Nanobody substitutions at the interface with bacterial Protein C10

The target is Protein C10, a bacterial protein, and the sequence used here may be a single domain of it: MSHSTNYRTTLITVAANCTAPLSAPPAKPGTVARMQYEMLLARPCELTSDELLRAVERARKGADAAARLFDKPQACLRASPLVKQYGFGLHHDAEARVALVPVECDDYARLLADPDVRKRPGMRSSRN

The site combines a helical surface with neighbouring loops and mixes charged and hydrophobic side chains. The binder is a nanobody (VHH) with this starting sequence: EVQLVESGGRLVRTGGSLRLSCAASGLTSPYRIDSWFRQAPGKEREVVADITGRGSYTWHADFVKGRFTISRDNAKNTVYLQMNSLKPEDTAVYYCARADYENGVRESHWGQGTQVTVSS

Folding the sequences together gives this model.
Amino acid sequence: MSHSTNYRTTLITVAANCTAPLSAPPAKPGTVARMQYEMLLARPCELTSDELLRAVERARKGADAAARLFDKPQACLRASPLVKQYGFGLHHDAEARVALVPVECDDYARLLADPDVRKRPGMRSSRN
Amino acid sequence: EVQLVESGGRLVRTGGSLRLSCAASGLTSPYRIDSWFRQAPGKEREVVADITGRGSYTWHADFVKGRFTISRDNAKNTVYLQMNSLKPEDTAVYYCARADYENGVRESHWGQGTQVTVSS
Repeated sequence: MSHSTNYRTTLITVAANCTAPLSAPPAKPGTVARMQYEMLLARPCELTSDELLRAVERARKGADAAARLFDKPQACLRASPLVKQYGFGLHHDAEARVALVPVECDDYARLLADPDVRKRPGMRSSRN
Repeated sequence: EVQLVESGGRLVRTGGSLRLSCAASGLTSPYRIDSWFRQAPGKEREVVADITGRGSYTWHADFVKGRFTISRDNAKNTVYLQMNSLKPEDTAVYYCARADYENGVRESHWGQGTQVTVSS
């Protein structure tokens, strides 16, 4: 049983109860959502899900907390606010590296239609 | 150490234009996001626009789309916000910010802010 949150050749789709037709970047600085958005935008296709989660943990709670992050199972990016609330899909390539894919972009539709790409839905927001 | 200094904020009339500048001292890295945020009295700071360090991707908030344009000049290590068709609701302190991601470490820098006031 792996503690890894990584996916390969997978699109995490926007949550079913997220009805927004357009993506919107998280607005508040320093939140988990904003940090994930910023890191994926700055380094597309360079960070795995595990690396992203560790980097956010380091930024919020420090290096010691980040080093211990995967001592326990962690929620994968299906739980990310990006897919739950902000209208971003998350594409994991064959090397498990993550890219931000706005729901309104042609790349999202292409990946959604690609039979070789596995689809995993974002978790529903509890606020709906 | 990275320092960001905004300039260009002033009083303008509704319908006017203004260009804000954010001069950065320190490292230039392609692995960063430069942003403009604004904060109106009694409100939380909110993102206005984002640009990647290479300039290949930009995004603008819906409330400024078509009116504001973020840009950069890497030779001058400067980020700009061109503001057209200004409205009274654009009145705020505008901040530039830089988030840099290197070796799994996030560094965040903020300017001191520049006041934009749009009169009726």

Numbering runs sequentially along each chain and follows no antibody scheme. The target's helical stretch from Arg34 to Ala42 meets all three binder CDRs, while its loop residues Ala27 to Pro29 meet the framework. Every structure and every effect on binding described here is computed, not measured.

The first mutant carries Tyr101→His in CDR3. The tyrosine hydrogen bonds to target Glu38, lies against Glu38 and Met39, and makes a backbone hydrogen bond to Arg43. Predicted binding is about the same, so the starting design stays. Histidine keeps everything except the hydrogen bond to Glu38, which suggests that this bond contributes little.

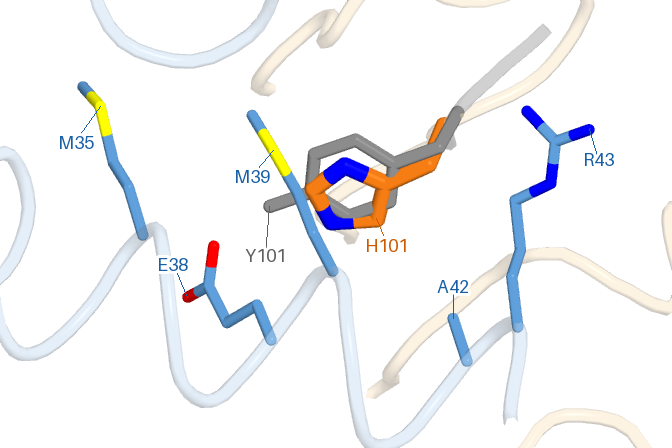
Tyr101→His near target Glu38, Met39 and Arg43, with the old side chain in gray, the new one in orange and target residues in blue. Throughout, dashed lines are the polar contacts of just the one model drawn; the text counts only contacts that most of the models share.

Arg106→Lys changes a CDR3 residue that forms a salt bridge with target Glu38 and touches Met35, Met39 and Ala59. The mutant comes out level in the prediction and is not kept. Lysine retains the salt bridge and the Met35 contact, which are apparently enough.

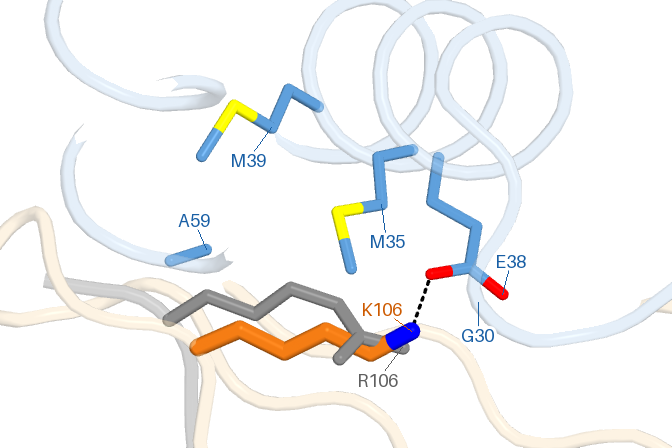
Arg106→Lys with target Met35, Glu38, Met39 and Ala59.

Ile33→Val and Tyr101→Leu come together. Ile33 in CDR1 rests against target Glu38, Leu41 and Ala42, while Tyr101 contacts Glu38, Met39 and Arg43. The pair is predicted to boost binding and becomes the best design so far. Valine keeps the same partners. Leucine leaves Glu38, holds the backbone bond and nestles against target Met39, Arg43 and Leu47, and framework Val47 gains a backbone hydrogen bond with target Ala27. Leucine may suit this largely hydrophobic patch, but neither substitution can be credited alone.

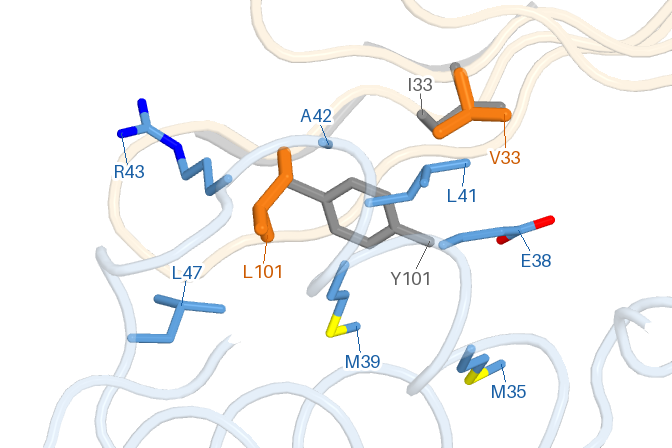
Ile33→Val and Tyr101→Leu with target Glu38, Met39, Leu41, Ala42, Arg43 and Leu47.

On that background, Asn103→Asp alters a CDR3 residue with no lasting target contact. It performs about equally in silico and is set aside. Aspartate finds no partner either, so the added charge probably sits too far away to matter.

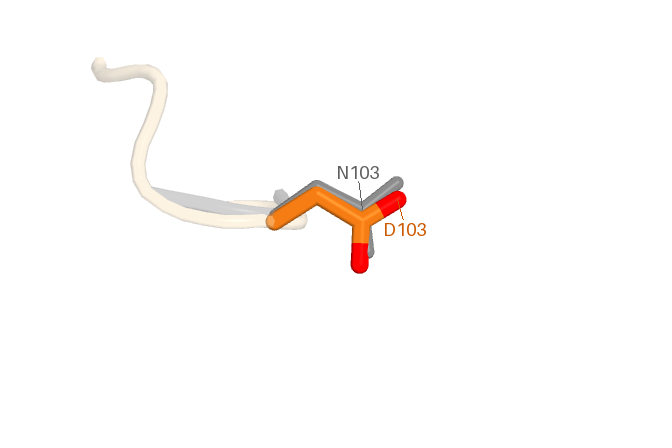
Asn103→Asp, with no target residue close enough to be drawn.

Arg106→Thr replaces the arginine that, in the best design so far, pairs with target Glu38 and leans on Met35 and Met39. This mutant is predicted to bind more weakly. Threonine reaches only Met39, binder Val47 loses its backbone bond, and binder Leu101 loses its packing against target Arg43. Since lysine is tolerated, the missing length and positive charge are the likely cause.

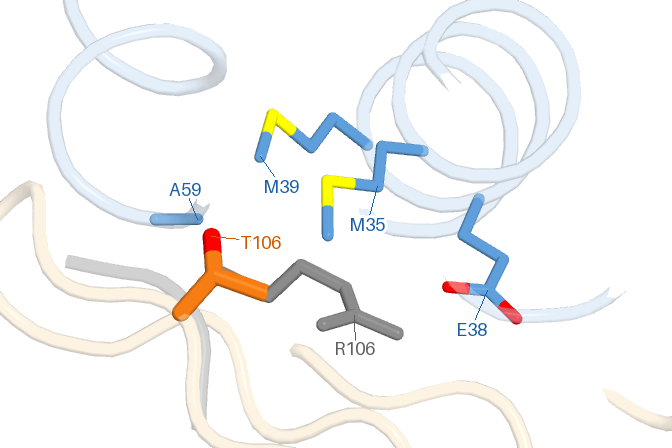
Arg106→Thr beside target Met35, Glu38, Met39 and Ala59.

In CDR1, Arg32→Met swaps a residue that only grazes target Ala42. The prediction hardly moves, and arginine stays. Methionine makes the same glancing contact, and binder Leu101 picks up Ala42, so the arginine's charge seems dispensable here.

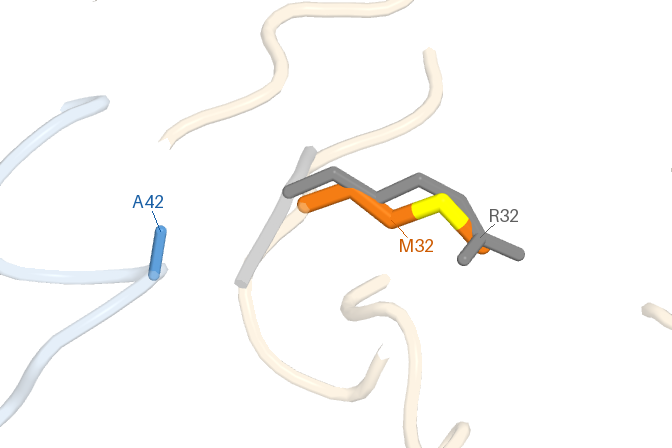
Arg32→Met next to target Ala42.

Arg106→Ser again replaces the partner of target Glu38, Met35 and Met39. It underperforms in silico. Serine merely brushes Met39 and Ala59, binder Val47 loses its backbone bond, and Leu101 shifts its packing from target Arg43 to Ala42. As with threonine, a short neutral side chain appears unable to make up for the salt bridge.

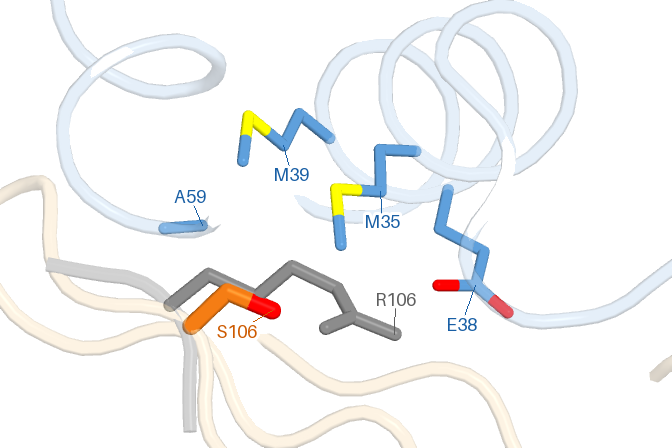
Arg106→Ser beside target Met35, Glu38, Met39 and Ala59.

Ser35→Gly removes a CDR1 side chain from a position that hydrogen bonds to target Arg34. The result is a poorer predicted binder. Glycine has no stable contact with the target, and the backbone bond from binder Val47 goes too. Losing the bond to Arg34 is the simplest explanation, though glycine's flexibility could contribute.

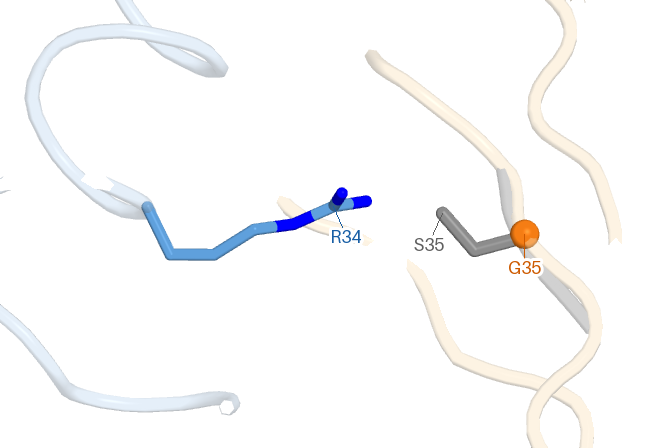
Ser35→Gly with target Arg34.

Leu101→Trp enlarges the residue lying against target Met39, Arg43 and Leu47. It roughly ties with the best design so far in the prediction, so leucine remains. Tryptophan keeps the backbone bond to Arg43 and lies against Met35, Met39 and Ala55. Those contacts may offset what is lost, including the backbone bond from binder Val47 and the contact between binder Arg106 and target Met39.

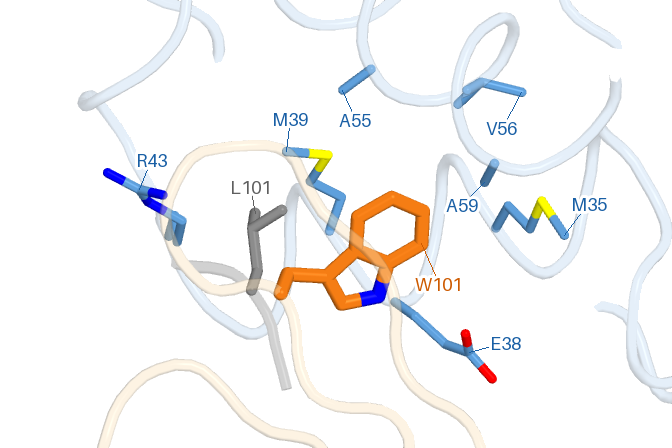
Leu101→Trp among target Met35, Met39, Arg43 and Ala55.

Tyr31→Ala trims a CDR1 residue that rests on target Arg43. It comes out ahead in the prediction, and Ala31 joins Val33 and Leu101 in the best design so far. Alanine still touches Arg43, so the ring seems unnecessary, but the contacts do not explain the gain.

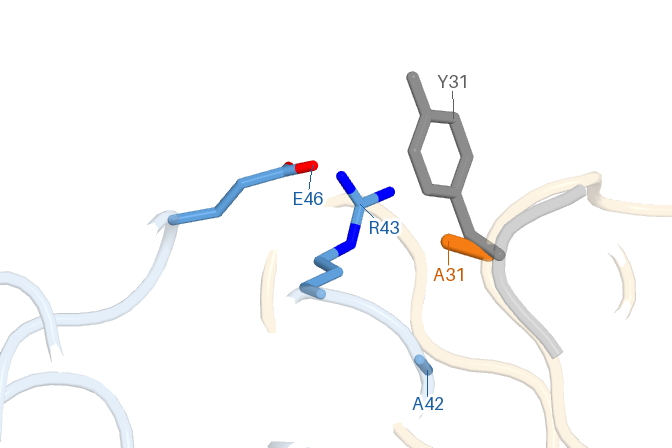
Tyr31→Ala near target Ala42, Arg43 and Glu46.

Asp50→Asn changes a CDR2 residue that forms a salt bridge with target Arg34 and both touches and hydrogen bonds to Tyr37. The mutant comes out far behind in the prediction. It cannot be placed reliably on the target, so its contacts are unknown. Asparagine is nearly the same size as aspartate but neutral, which points to the charge pairing with Arg34 as an anchor.

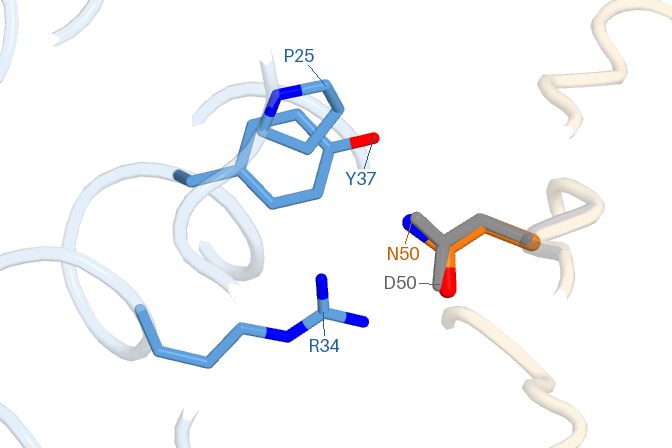
Asp50→Asn laid onto the earlier design's pose, with target Pro25, Arg34 and Tyr37.

Asp50→Glu and Tyr57→Asn are combined in CDR2, where the aspartate engages target Arg34 and Tyr37 and the tyrosine covers Leu41. This mutant is predicted to bind far more weakly. Glutamate keeps the salt bridge and hydrogen bond but no longer lies against Tyr37, and Asn57 makes no lasting contact. Framework Glu44 loses its salt bridge to target Lys28, and binder Leu101 its packing against Arg43 and Leu47. The longer acid may nudge the whole binder out of position, although the two substitutions are not separated here.

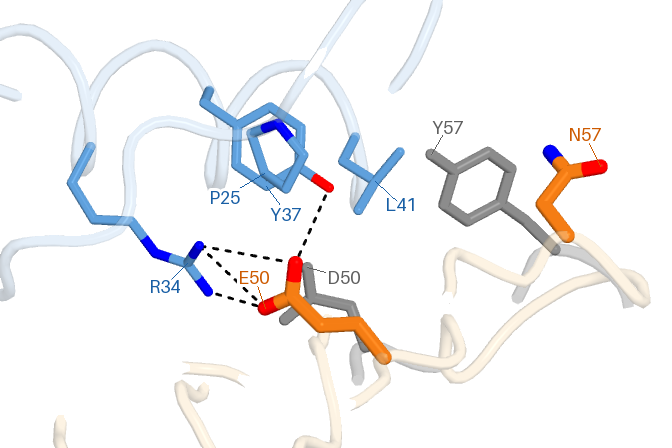
Asp50→Glu and Tyr57→Asn with target Pro25, Arg34, Tyr37 and Leu41.

Leu101→Phe puts a ring in place of the leucine that contacts target Met39, Arg43 and Leu47. It is predicted to diminish binding. Phenylalanine keeps the backbone bond but trades Leu47 for Glu38 and Ala42. Binder Val33 loses target Ala42, and binder Glu102 loses a salt bridge to target Arg43. Because the larger tryptophan is tolerated on an earlier background, ring placement is a likelier cause than size.

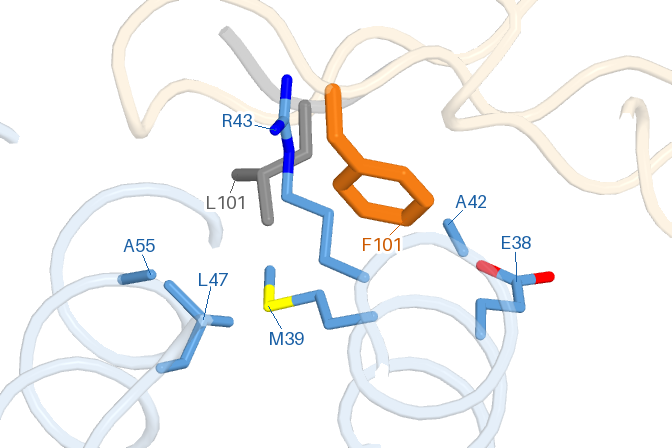
Leu101→Phe among target Glu38, Met39, Ala42, Arg43 and Leu47.

Val33→Leu lengthens the side chain sitting on target Glu38, Leu41 and Ala42. Predicted binding is essentially unchanged, and valine is retained. Leucine exchanges Ala42 for Tyr37, suggesting that this surface accepts several aliphatic shapes.

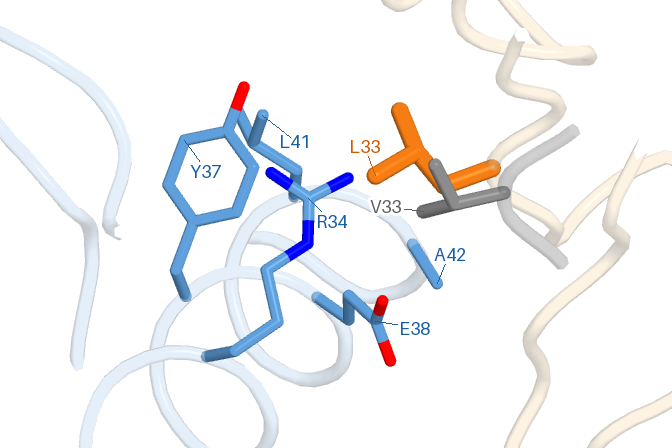
Val33→Leu with target Tyr37, Glu38, Leu41 and Ala42.

Tyr57→Val replaces the ring over target Leu41. The mutant draws level in silico and is not carried forward. Valine has no steady partner, but binder Val47 gains a contact with target Pro25, and binder Trp59 one with Ser23. Either these compensate or the ring matters little, which would hint that Glu50 is the bigger problem in the Glu50/Asn57 mutant.

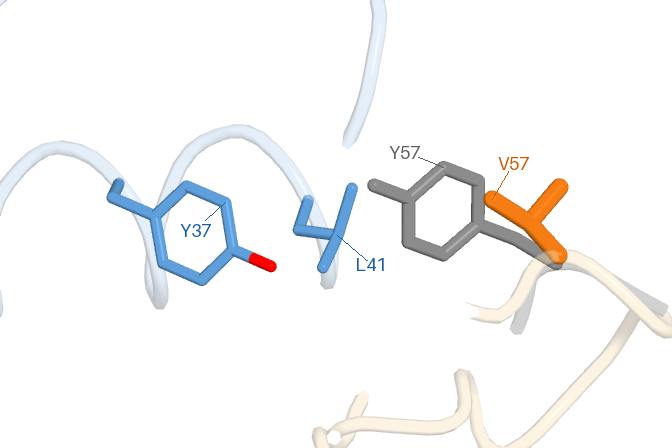
Tyr57→Val near target Tyr37 and Leu41.

Val33→Asn puts an amide where valine meets target Glu38, Leu41 and Ala42. This is a much poorer predicted binder. Asparagine hydrogen bonds to the Glu38 backbone and touches Ala42 but gives up Leu41, while binder Ala31 and Glu102 lose their hold on target Arg43. One hydrogen bond probably cannot repay the cost of placing a polar group where isoleucine, valine and leucine all fit.

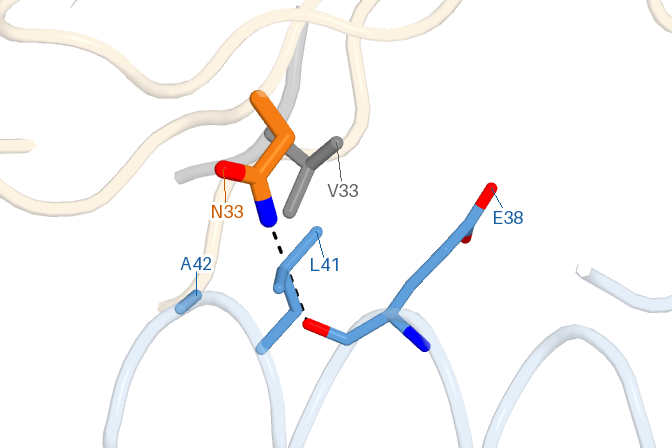
Val33→Asn with target Glu38, Leu41 and Ala42.

Arg32→Leu revisits the residue that skims target Ala42. It underperforms by a wide margin in silico. Leucine skims Ala42 just as lightly, but binder Leu101 loses target Leu47 and binder Glu102 loses its salt bridge to Arg43. The local contact does not explain this. Methionine is tolerated, albeit beside Tyr31 instead of Ala31, so leucine's branching or the changed neighbour may affect how CDR1 supports CDR3.

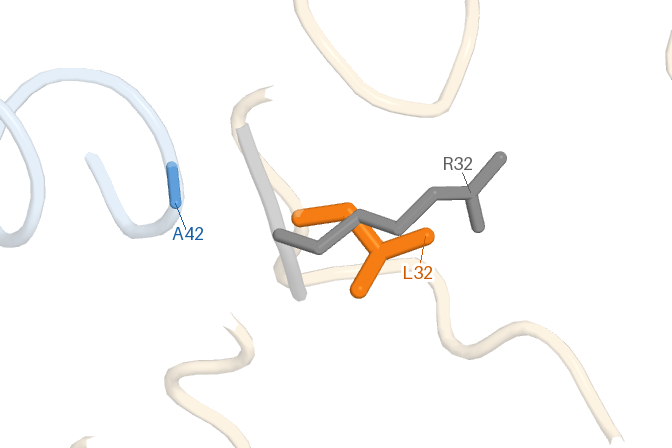
Arg32→Leu next to target Ala42.

Thr52→Gln extends a CDR2 residue that touches target Leu41. The mutant is predicted to bind more tightly and is kept. Glutamine hydrogen bonds to the Leu41 backbone, and binder Tyr57 gains a contact with target Tyr37. The longer side chain plausibly reaches a backbone group that threonine cannot.

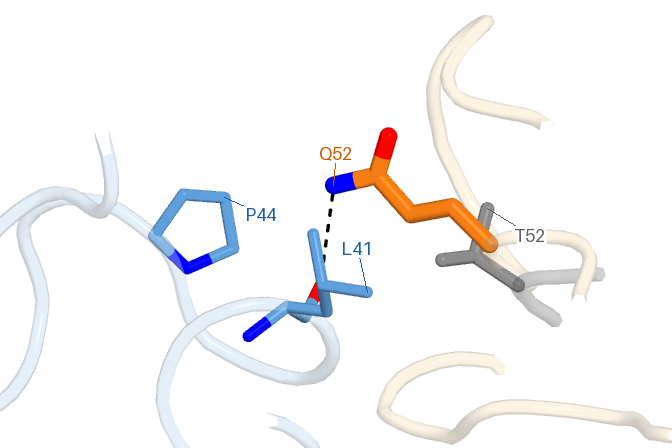
Thr52→Gln with target Leu41 and Pro44.

The best design overall carries Tyr31→Ala, Ile33→Val, Thr52→Gln and Tyr101→Leu. It has a confidently modelled interface and comes out far ahead of the start in the prediction. Its sequence is: EVQLVESGGRLVRTGGSLRLSCAASGLTSPARVDSWFRQAPGKEREVVADIQGRGSYTWHADFVKGRFTISRDNAKNTVYLQMNSLKPEDTAVYYCARADLENGVRESHWGQGTQVTVSS

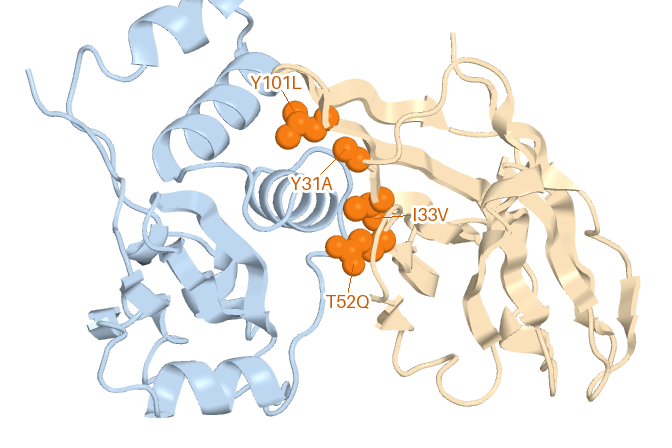
The whole final complex, with the target in pale blue, the binder in pale orange and the side chains that differ from the start as orange spheres.

For this target, the predictions favor a polar anchor on Arg34, supplied by binder Asp50 and Ser35, and a long positive side chain at binder position 106, arginine or lysine, to pair with target Glu38. Around those, they favor an aliphatic residue at 33 against target Leu41, glutamine at 52 to reach the Leu41 backbone, and alanine over tyrosine at 31. At 101, leucine or tryptophan serves against target Met39, and every variant keeps the backbone bond to Arg43. Binder Phe37, Glu44, Val47, Trp59 and Trp110 hold the target loop from Pro25 to Pro29 in the model, though their importance is untested.

The predictions disfavor neutralizing Asp50, and probably lengthening it, along with asparagine at 33, glycine at 35, phenylalanine at 101 and short neutral residues at 106. They also disfavor leucine at 32, even though that position makes almost no contact with the target.